The target is a response regulatory domain-containing protein from Cytophagales.

Target sequence: MSSKILIVEDDVVFCKLLTRFLSKNNFEVMDAQNGKDALELMDLNNFGQAILDYRLPDMNGVEILKKLKFKNPETKVLLITRFGDEEVAAEAKSAGADAFIAKPIDPDDLLKIIKSM

Starting minibinder: MSEEERRMYAQADFLDQVMEREPVDAEIVEIARQLYERIRRHVRTHPSNLPLLRRLRRELARAIRLNREWEAARQ

This is the structural model for those sequences.
Amino acid sequence: MSSKILIVEDDVVFCKLLTRFLSKNNFEVMDAQNGKDALELMDLNNFGQAILDYRLPDMNGVEILKKLKFKNPETKVLLITRFGDEEVAAEAKSAGADAFIAKPIDPDDLLKIIKSM
Amino acid sequence: MSEEERRMYAQADFLDQVMEREPVDAEIVEIARQLYERIRRHVRTHPSNLPLLRRLRRELARAIRLNREWEAARQ
């Protein structure tokens, strides 16, 4: 399985921090700050895993999740949610999300999830 | 607390934990500076964020100090 991870996070500073953190932990990472850019990366690359924020400026993360799973059902997807957003979690689970993490994100929890997916 | 404030606190927490686990290089210093500059702009219109501004100022100062120590150790 490819170790390449797609991160989709609209906050540029946080996206840099996540990307750097995972790269330092020996993952190959590509990132996008909106759905359109994420879809372009997906056209050019195969990702074994993805970390998607639900709220993006141009679409929601479940739309990207569906396209990732359509392209490759084996791609493992972690959805970032807000605390207490059970409707988003249910929607994403129905669409095939493999894991969820609520903000605020704990780096140790993130690593555990990514390594176990 | 507003959603933007919650995001900034969460990012400060994540940054702090990363700095405890990894050498603090120039990229981490730049990230810390960007977070500090972001909150500094917001405090002008949202003074309830002053505690976060103080925290991020301390984190930036810590990042700069740790980076200098790391660079000195690499000579």
């Amino acid at each position: 399985m490819s170790s390449k991870i797609l991160i989709v996070e609209d906050d540029v500073v946080f996206c840099k921090l996540l990307t750097r953190f995972l790269s330092k932990n020996n993952f190959e990472v590509m990132d996008a700050q909106n759905g359109k850019d994420a879809l372009e990366l997906m056209d050019l690359n195969n990702f074994g895993q993805a970390i998607l924020d639900y709220r993006l400026p141009d679409m929601n993360g479940v739309e990207i999740l569906k396209k990732l799973k359509f392209k490759n059902p084996e791609t493992k997807v972690l959805l970032i949610t807000r605390f207490g957003d059970e409707e988003v979690a249910a929607e994403a689970k129905s669409a095939g999300a493999d894991a969820f993490i609520a903000k605020p994100i704990d780096p140790d929890d993130l690593l555990k999830i990514i390594k176990s997916m | 607390m507003s959603e933007e404030e919650r995001r900034m606190y969460a990012q400060a927490d994540f940054l702090d934990q990363v700095m405890e686990r990894e050498p603090v290089d120039a990229e981490i210093v730049e990230i810390a500076r960007q977070l500090y500059e972001r909150i500094r702009r917001h405090v002008r219109t949202h003074p309830s964020n002053l505690p976060l501004l103080r925290r991020l100022r301390r984190e930036l100062a810590r990042a700069i100090r740790l980076n200098r120590e790391w660079e000195a150790a690499r000579q």

Every structure and effect described here comes from comparing computer predictions, and none has been measured.

The first variant, V18W, replaces a valine in the binder's first helix that rests against target Phe21. The predicted effect on binding is unfavorable, so the starting design remains the baseline. The complex cannot be modelled with confidence, possibly because tryptophan is too bulky for this spot.

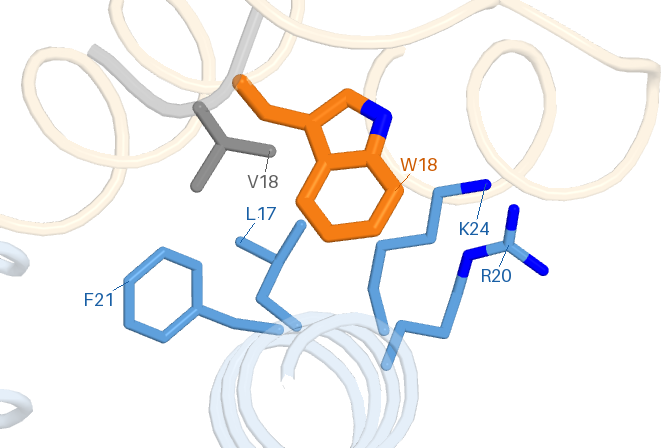
V18W near target Leu17, Arg20, Phe21 and Lys24, with the old side chain in gray, the new one in orange and target residues in blue. In every panel, a dashed line is a polar contact in that particular model; a bond that most other predictions lack is treated as absent in the text.

L15K puts lysine in place of a first-helix leucine that touches target Leu17. Compared with the baseline, this binder shows a predicted loss of affinity. No reliable pose emerges, but burying a charge against a hydrocarbon side chain is a plausible cost.

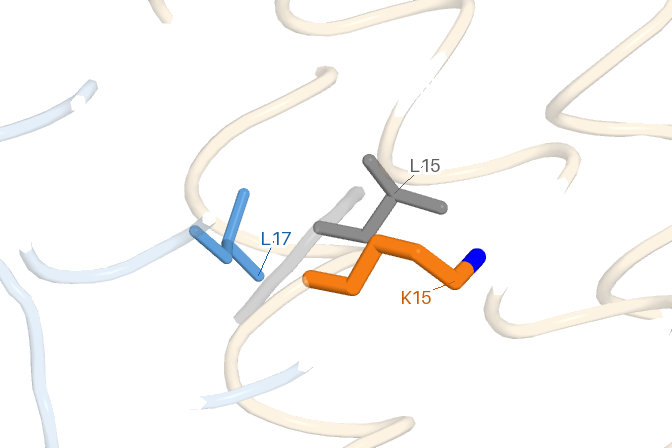
L15K beside target Leu17.

In the binder's second helix, I28K changes an isoleucine that lies against target Arg20. Under this variant, the interaction is expected to be strongly disfavored. The binder's placement is uncertain, though lysine would probably bring its positive charge close to the arginine's.

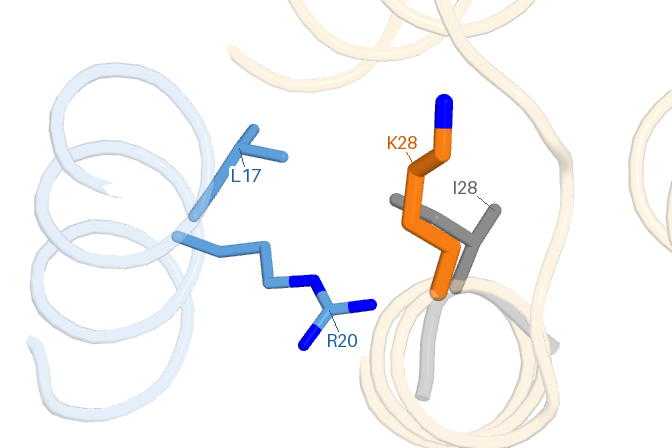
I28K with target Leu17 and Arg20.

F14V and R38G come as a pair. Binder Phe14, on the first helix, nestles among target Phe14, Leu17, Leu18, Phe21, Ile105, Pro107 and Leu110. Binder Arg38, on the second, forms a salt bridge with target Asp11 and touches Val13. The prediction is that this variant may well bind far less tightly than the baseline. It yields no dependable structure, and either the lost ring or the lost charge could be responsible.

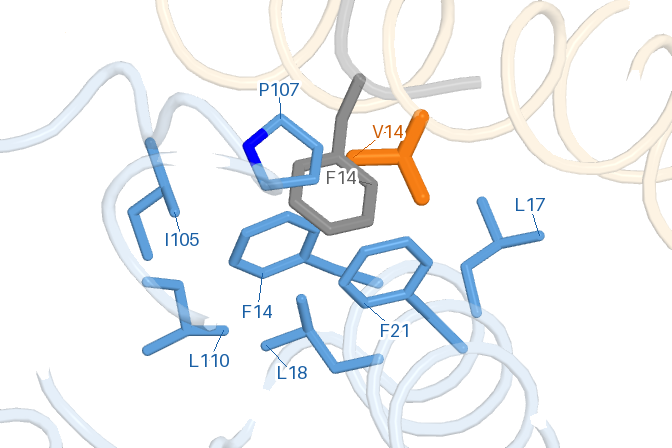
F14V among target Phe14, Leu17, Leu18, Phe21, Ile105, Pro107 and Leu110.

I28L exchanges the isoleucine next to target Arg20 for its isomer, leucine. The computed verdict is strongly favorable, and this becomes the baseline. Leucine touches the same arginine, so the contacts do not explain the gain. It may help that leucine branches farther from the backbone and generally suits a helix better.

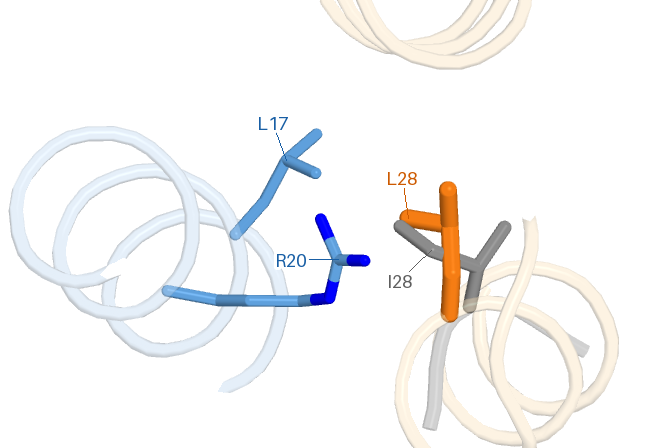
I28L with target Leu17 and Arg20.

F14I replaces the binder's ring in the hydrophobic patch that runs from target Phe14 to Pro107. Relative to the new baseline, the model shows a large loss of affinity. Isoleucine still reaches target Phe14, Leu17 and Pro107, but misses Leu18, Phe21 and Ile105, and some contacts elsewhere disappear too. A hydrophobic side chain apparently needs more breadth to cover this patch.

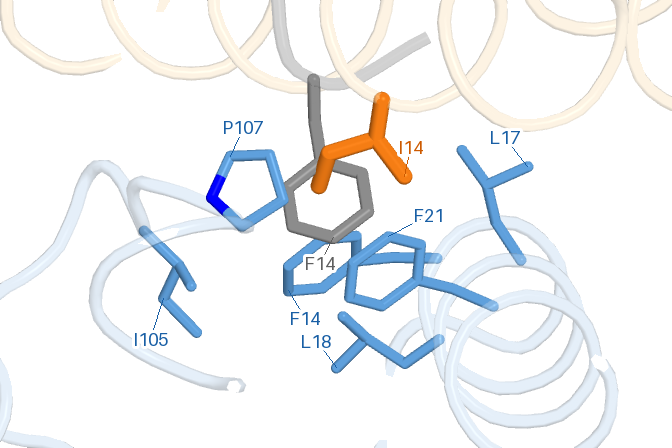
F14I among target Phe14, Leu17, Leu18, Phe21, Ile105 and Pro107.

R21L removes a first-helix arginine that touches target Phe21 and pairs with Asp108. Binding is predicted to be essentially unaffected, and the swap is not kept. Leucine meets target Lys24 instead, while other contacts rearrange: binder Asp13 gains target Pro107, for example, and binder Asp25 loses its salt bridge to target Lys24. These changes may roughly cancel.

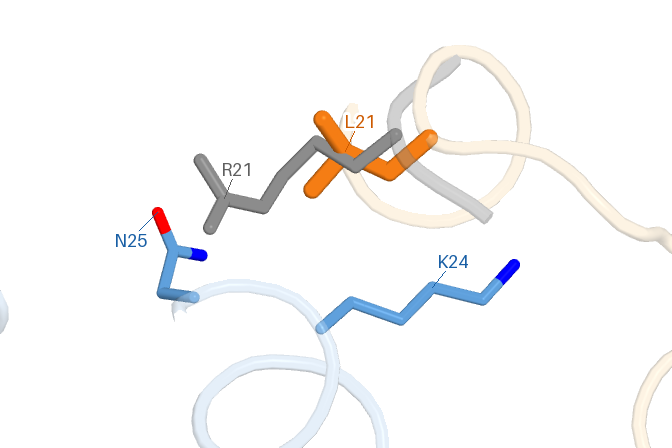
R21L near target Lys24 and Asn25, with the old binder overlaid on the new pose.

A10M lengthens a first-helix alanine that sits against Pro104 in a target loop. Taken alone, it may well bind as tightly as the baseline, according to the model, so alanine stays. Methionine keeps the proline contact and adds target Lys103, suggesting that extra packing here is worth little.

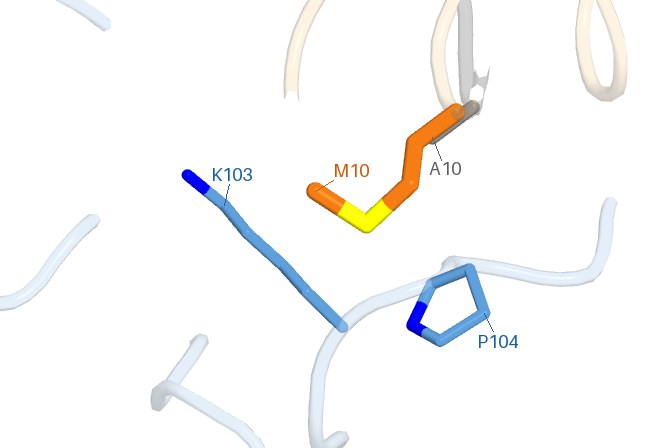
A10M beside target Lys103 and Pro104.

Q11N and E27D each shorten a side chain by one carbon. On the binder's first helix, Gln11 hydrogen-bonds to target Asp11 and touches target Phe14; on its second, Glu27 lies along target Arg20 in a salt bridge. The predicted call is neutral, and neither swap is retained. Asparagine preserves the glutamine's contacts while aspartate only grazes the arginine, hinting that this salt bridge is dispensable.

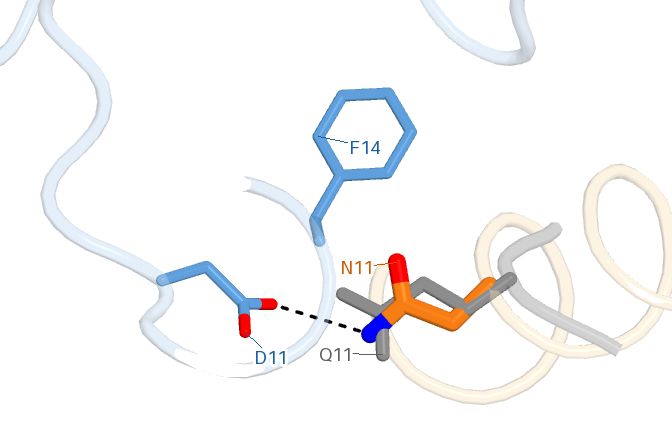
Q11N with target Asp11 and Phe14.

V18M trades the valine against target Phe21 for a longer, flexible side chain. Compared with the baseline, predicted affinity falls. Methionine reaches target Leu17 and Arg20 as well as Phe21, but binder Phe14, Asp25 and Gln34 lose their contacts with target Ile105, Lys24 and Val13, respectively. The added bulk may nudge the rest of the interface out of place.

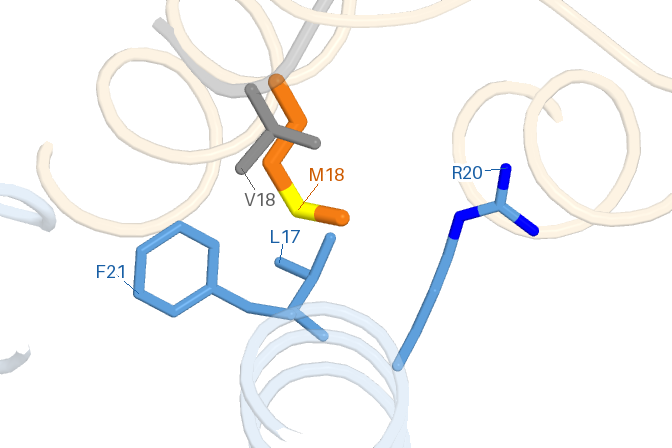
V18M against target Leu17, Arg20 and Phe21.

L35V shrinks a second-helix leucine that touches target Val13. With this swap, the interaction is expected to be disfavored. The contact partner is unchanged and offers no explanation, although valine's shorter reach or weaker preference for helices could matter.

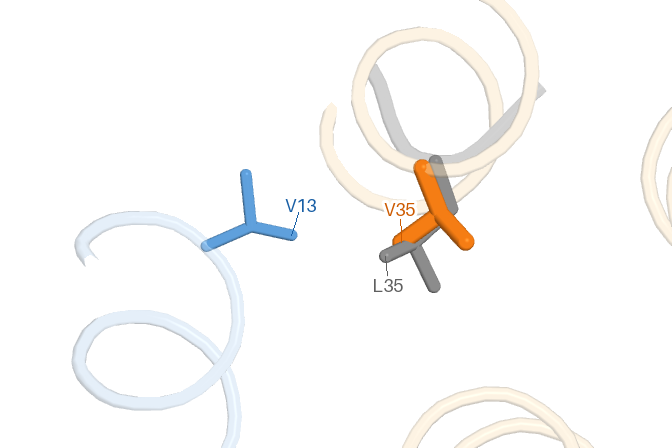
L35V beside target Val13.

E27D now appears by itself, shortening the glutamate paired with target Arg20. On the model's evidence, this variant may well bind about as tightly as the baseline, which stays as it is. Aspartate again makes only glancing contact with the arginine, supporting the idea that the pairing contributes little.

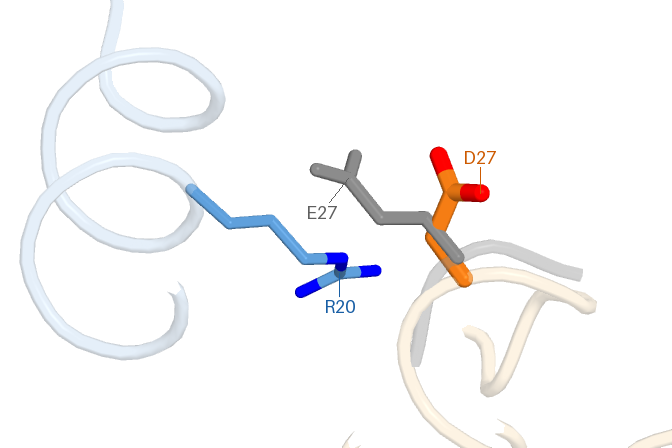
E27D beside target Arg20.

V18F places an aromatic ring where the binder's valine meets target Phe21. The computed effect on binding is strongly unfavorable. The ring touches target Leu17, Arg20 and Phe21, while binder Leu15 loses its hold on target Leu17. Tryptophan, methionine and phenylalanine all fare worse than valine, which points to limited room.

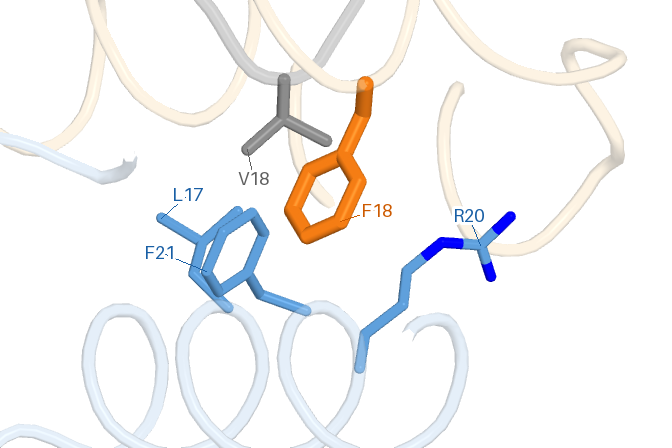
V18F against target Leu17, Arg20 and Phe21.

A10E introduces a negative charge at the alanine next to target Pro104. Against the baseline, this binder shows a predicted gain in affinity, and the swap is carried forward. Glutamate keeps the proline contact and forms a salt bridge with target Arg82, although binder Glu27 loses its bridge to target Arg20. Since methionine made no real difference here, charge probably matters more than length.

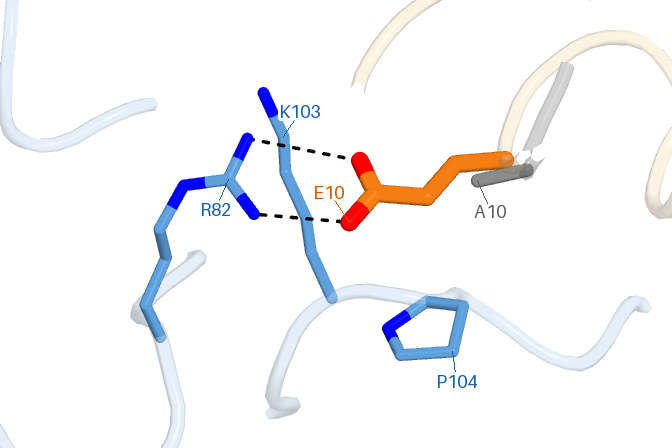
A10E with target Arg82, Lys103 and Pro104.

R21W substitutes tryptophan for the binder arginine that pairs with target Asp108. The modelled interaction is largely unaffected, so arginine remains. Tryptophan lies against target Phe21 and Asp108, perhaps making up for the salt bridge with packing. With leucine also neutral, this position looks tolerant.

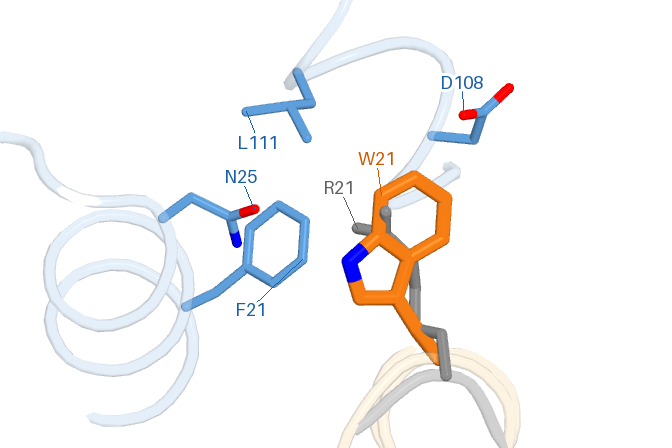
R21W near target Phe21, Asn25, Asp108 and Leu111.

Q11I makes a hydrophobic replacement for the glutamine that hydrogen-bonds to target Asp11 and touches target Phe14. The prediction is that this swap alone may well give much tighter binding, and it joins the baseline. Isoleucine keeps the ring contact and gives up the hydrogen bond, while binder Arg38 stops touching target Val13. A nonpolar side chain probably suits this surface better than glutamine or asparagine, whose amides must shed water to bind.

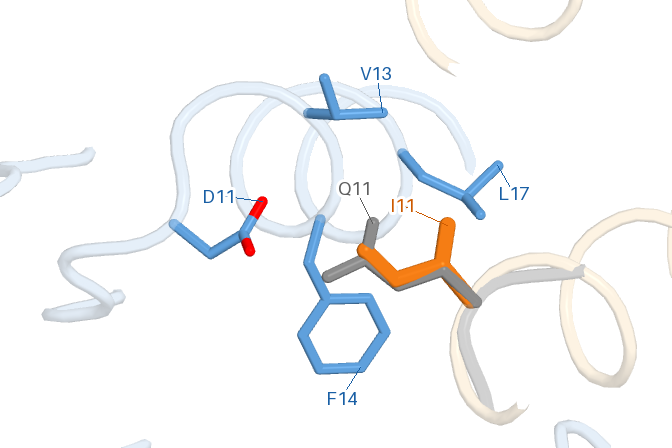
Q11I with target Asp11, Val13, Phe14 and Leu17.

Q34M and N49S change a second-helix glutamine that only brushes target Val13 and Lys16, and a binder loop asparagine with no consistent target contact. The predicted call is favorable, and both swaps are kept. Methionine settles against target Val13 and Lys16, binder Ile11 now also reaches target Val13, and binder Ser49 makes no lasting contact. Better packing by methionine is a plausible reason, but no variant separates the two swaps.

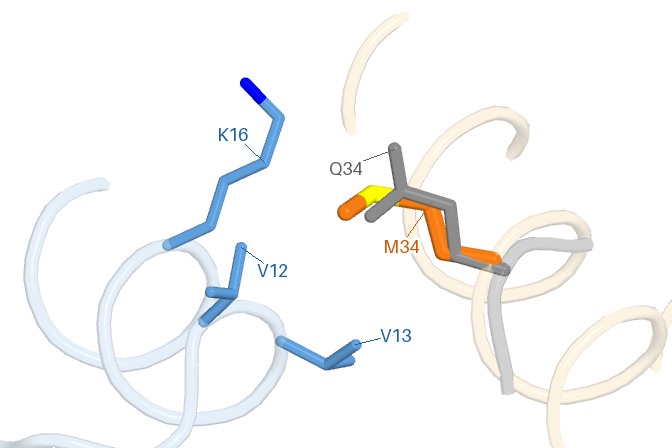
Q34M near target Val12, Val13 and Lys16.

The best design overall carries A10E, Q11I, I28L, Q34M and N49S. Its interface is modelled with confidence, and it is predicted to bind far better than the start.

Final sequence: MSEEERRMYEIADFLDQVMEREPVDAELVEIARMLYERIRRHVRTHPSSLPLLRRLRRELARAIRLNREWEAARQ

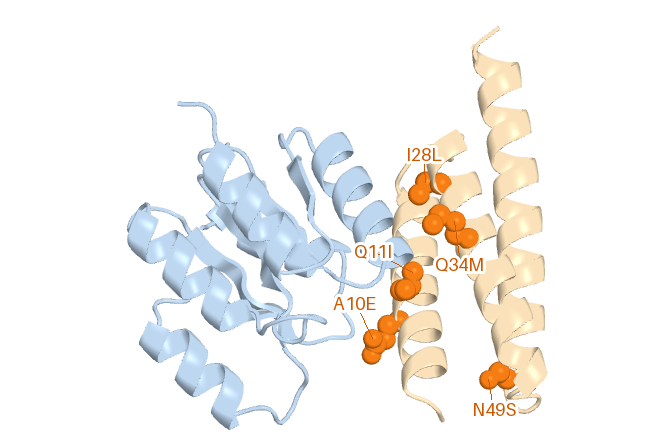
The final complex, with the target in pale blue, the binder in pale orange and the side chains that differ from the start as orange spheres.

Against this target, the predictions favor a closely fitted hydrophobic center. On the binder's first helix, that means phenylalanine at position 14 to span the patch around target Leu18, Phe21 and Ile105, isoleucine at 11 against target Phe14, leucine at 15 against target Leu17, and a compact valine at 18. On the second helix, they favor leucine at 28 beside target Arg20 and at 35 beside target Val13. Methionine at 34 also appears to fit, though it was tried only alongside N49S.

Around that center, the predictions favor glutamate at binder position 10 to pair with target Arg82. The final model also matches binder Arg7 and Arg38 with target Asp11, and binder Glu22 and Asp25 with target Arg20, but their individual worth is untested. Binder positions 21 and 27 tolerate the swaps tried. The changes to avoid are extra bulk at 18, lysine at 15 or 28, a smaller aliphatic side chain at 14, and valine at 35.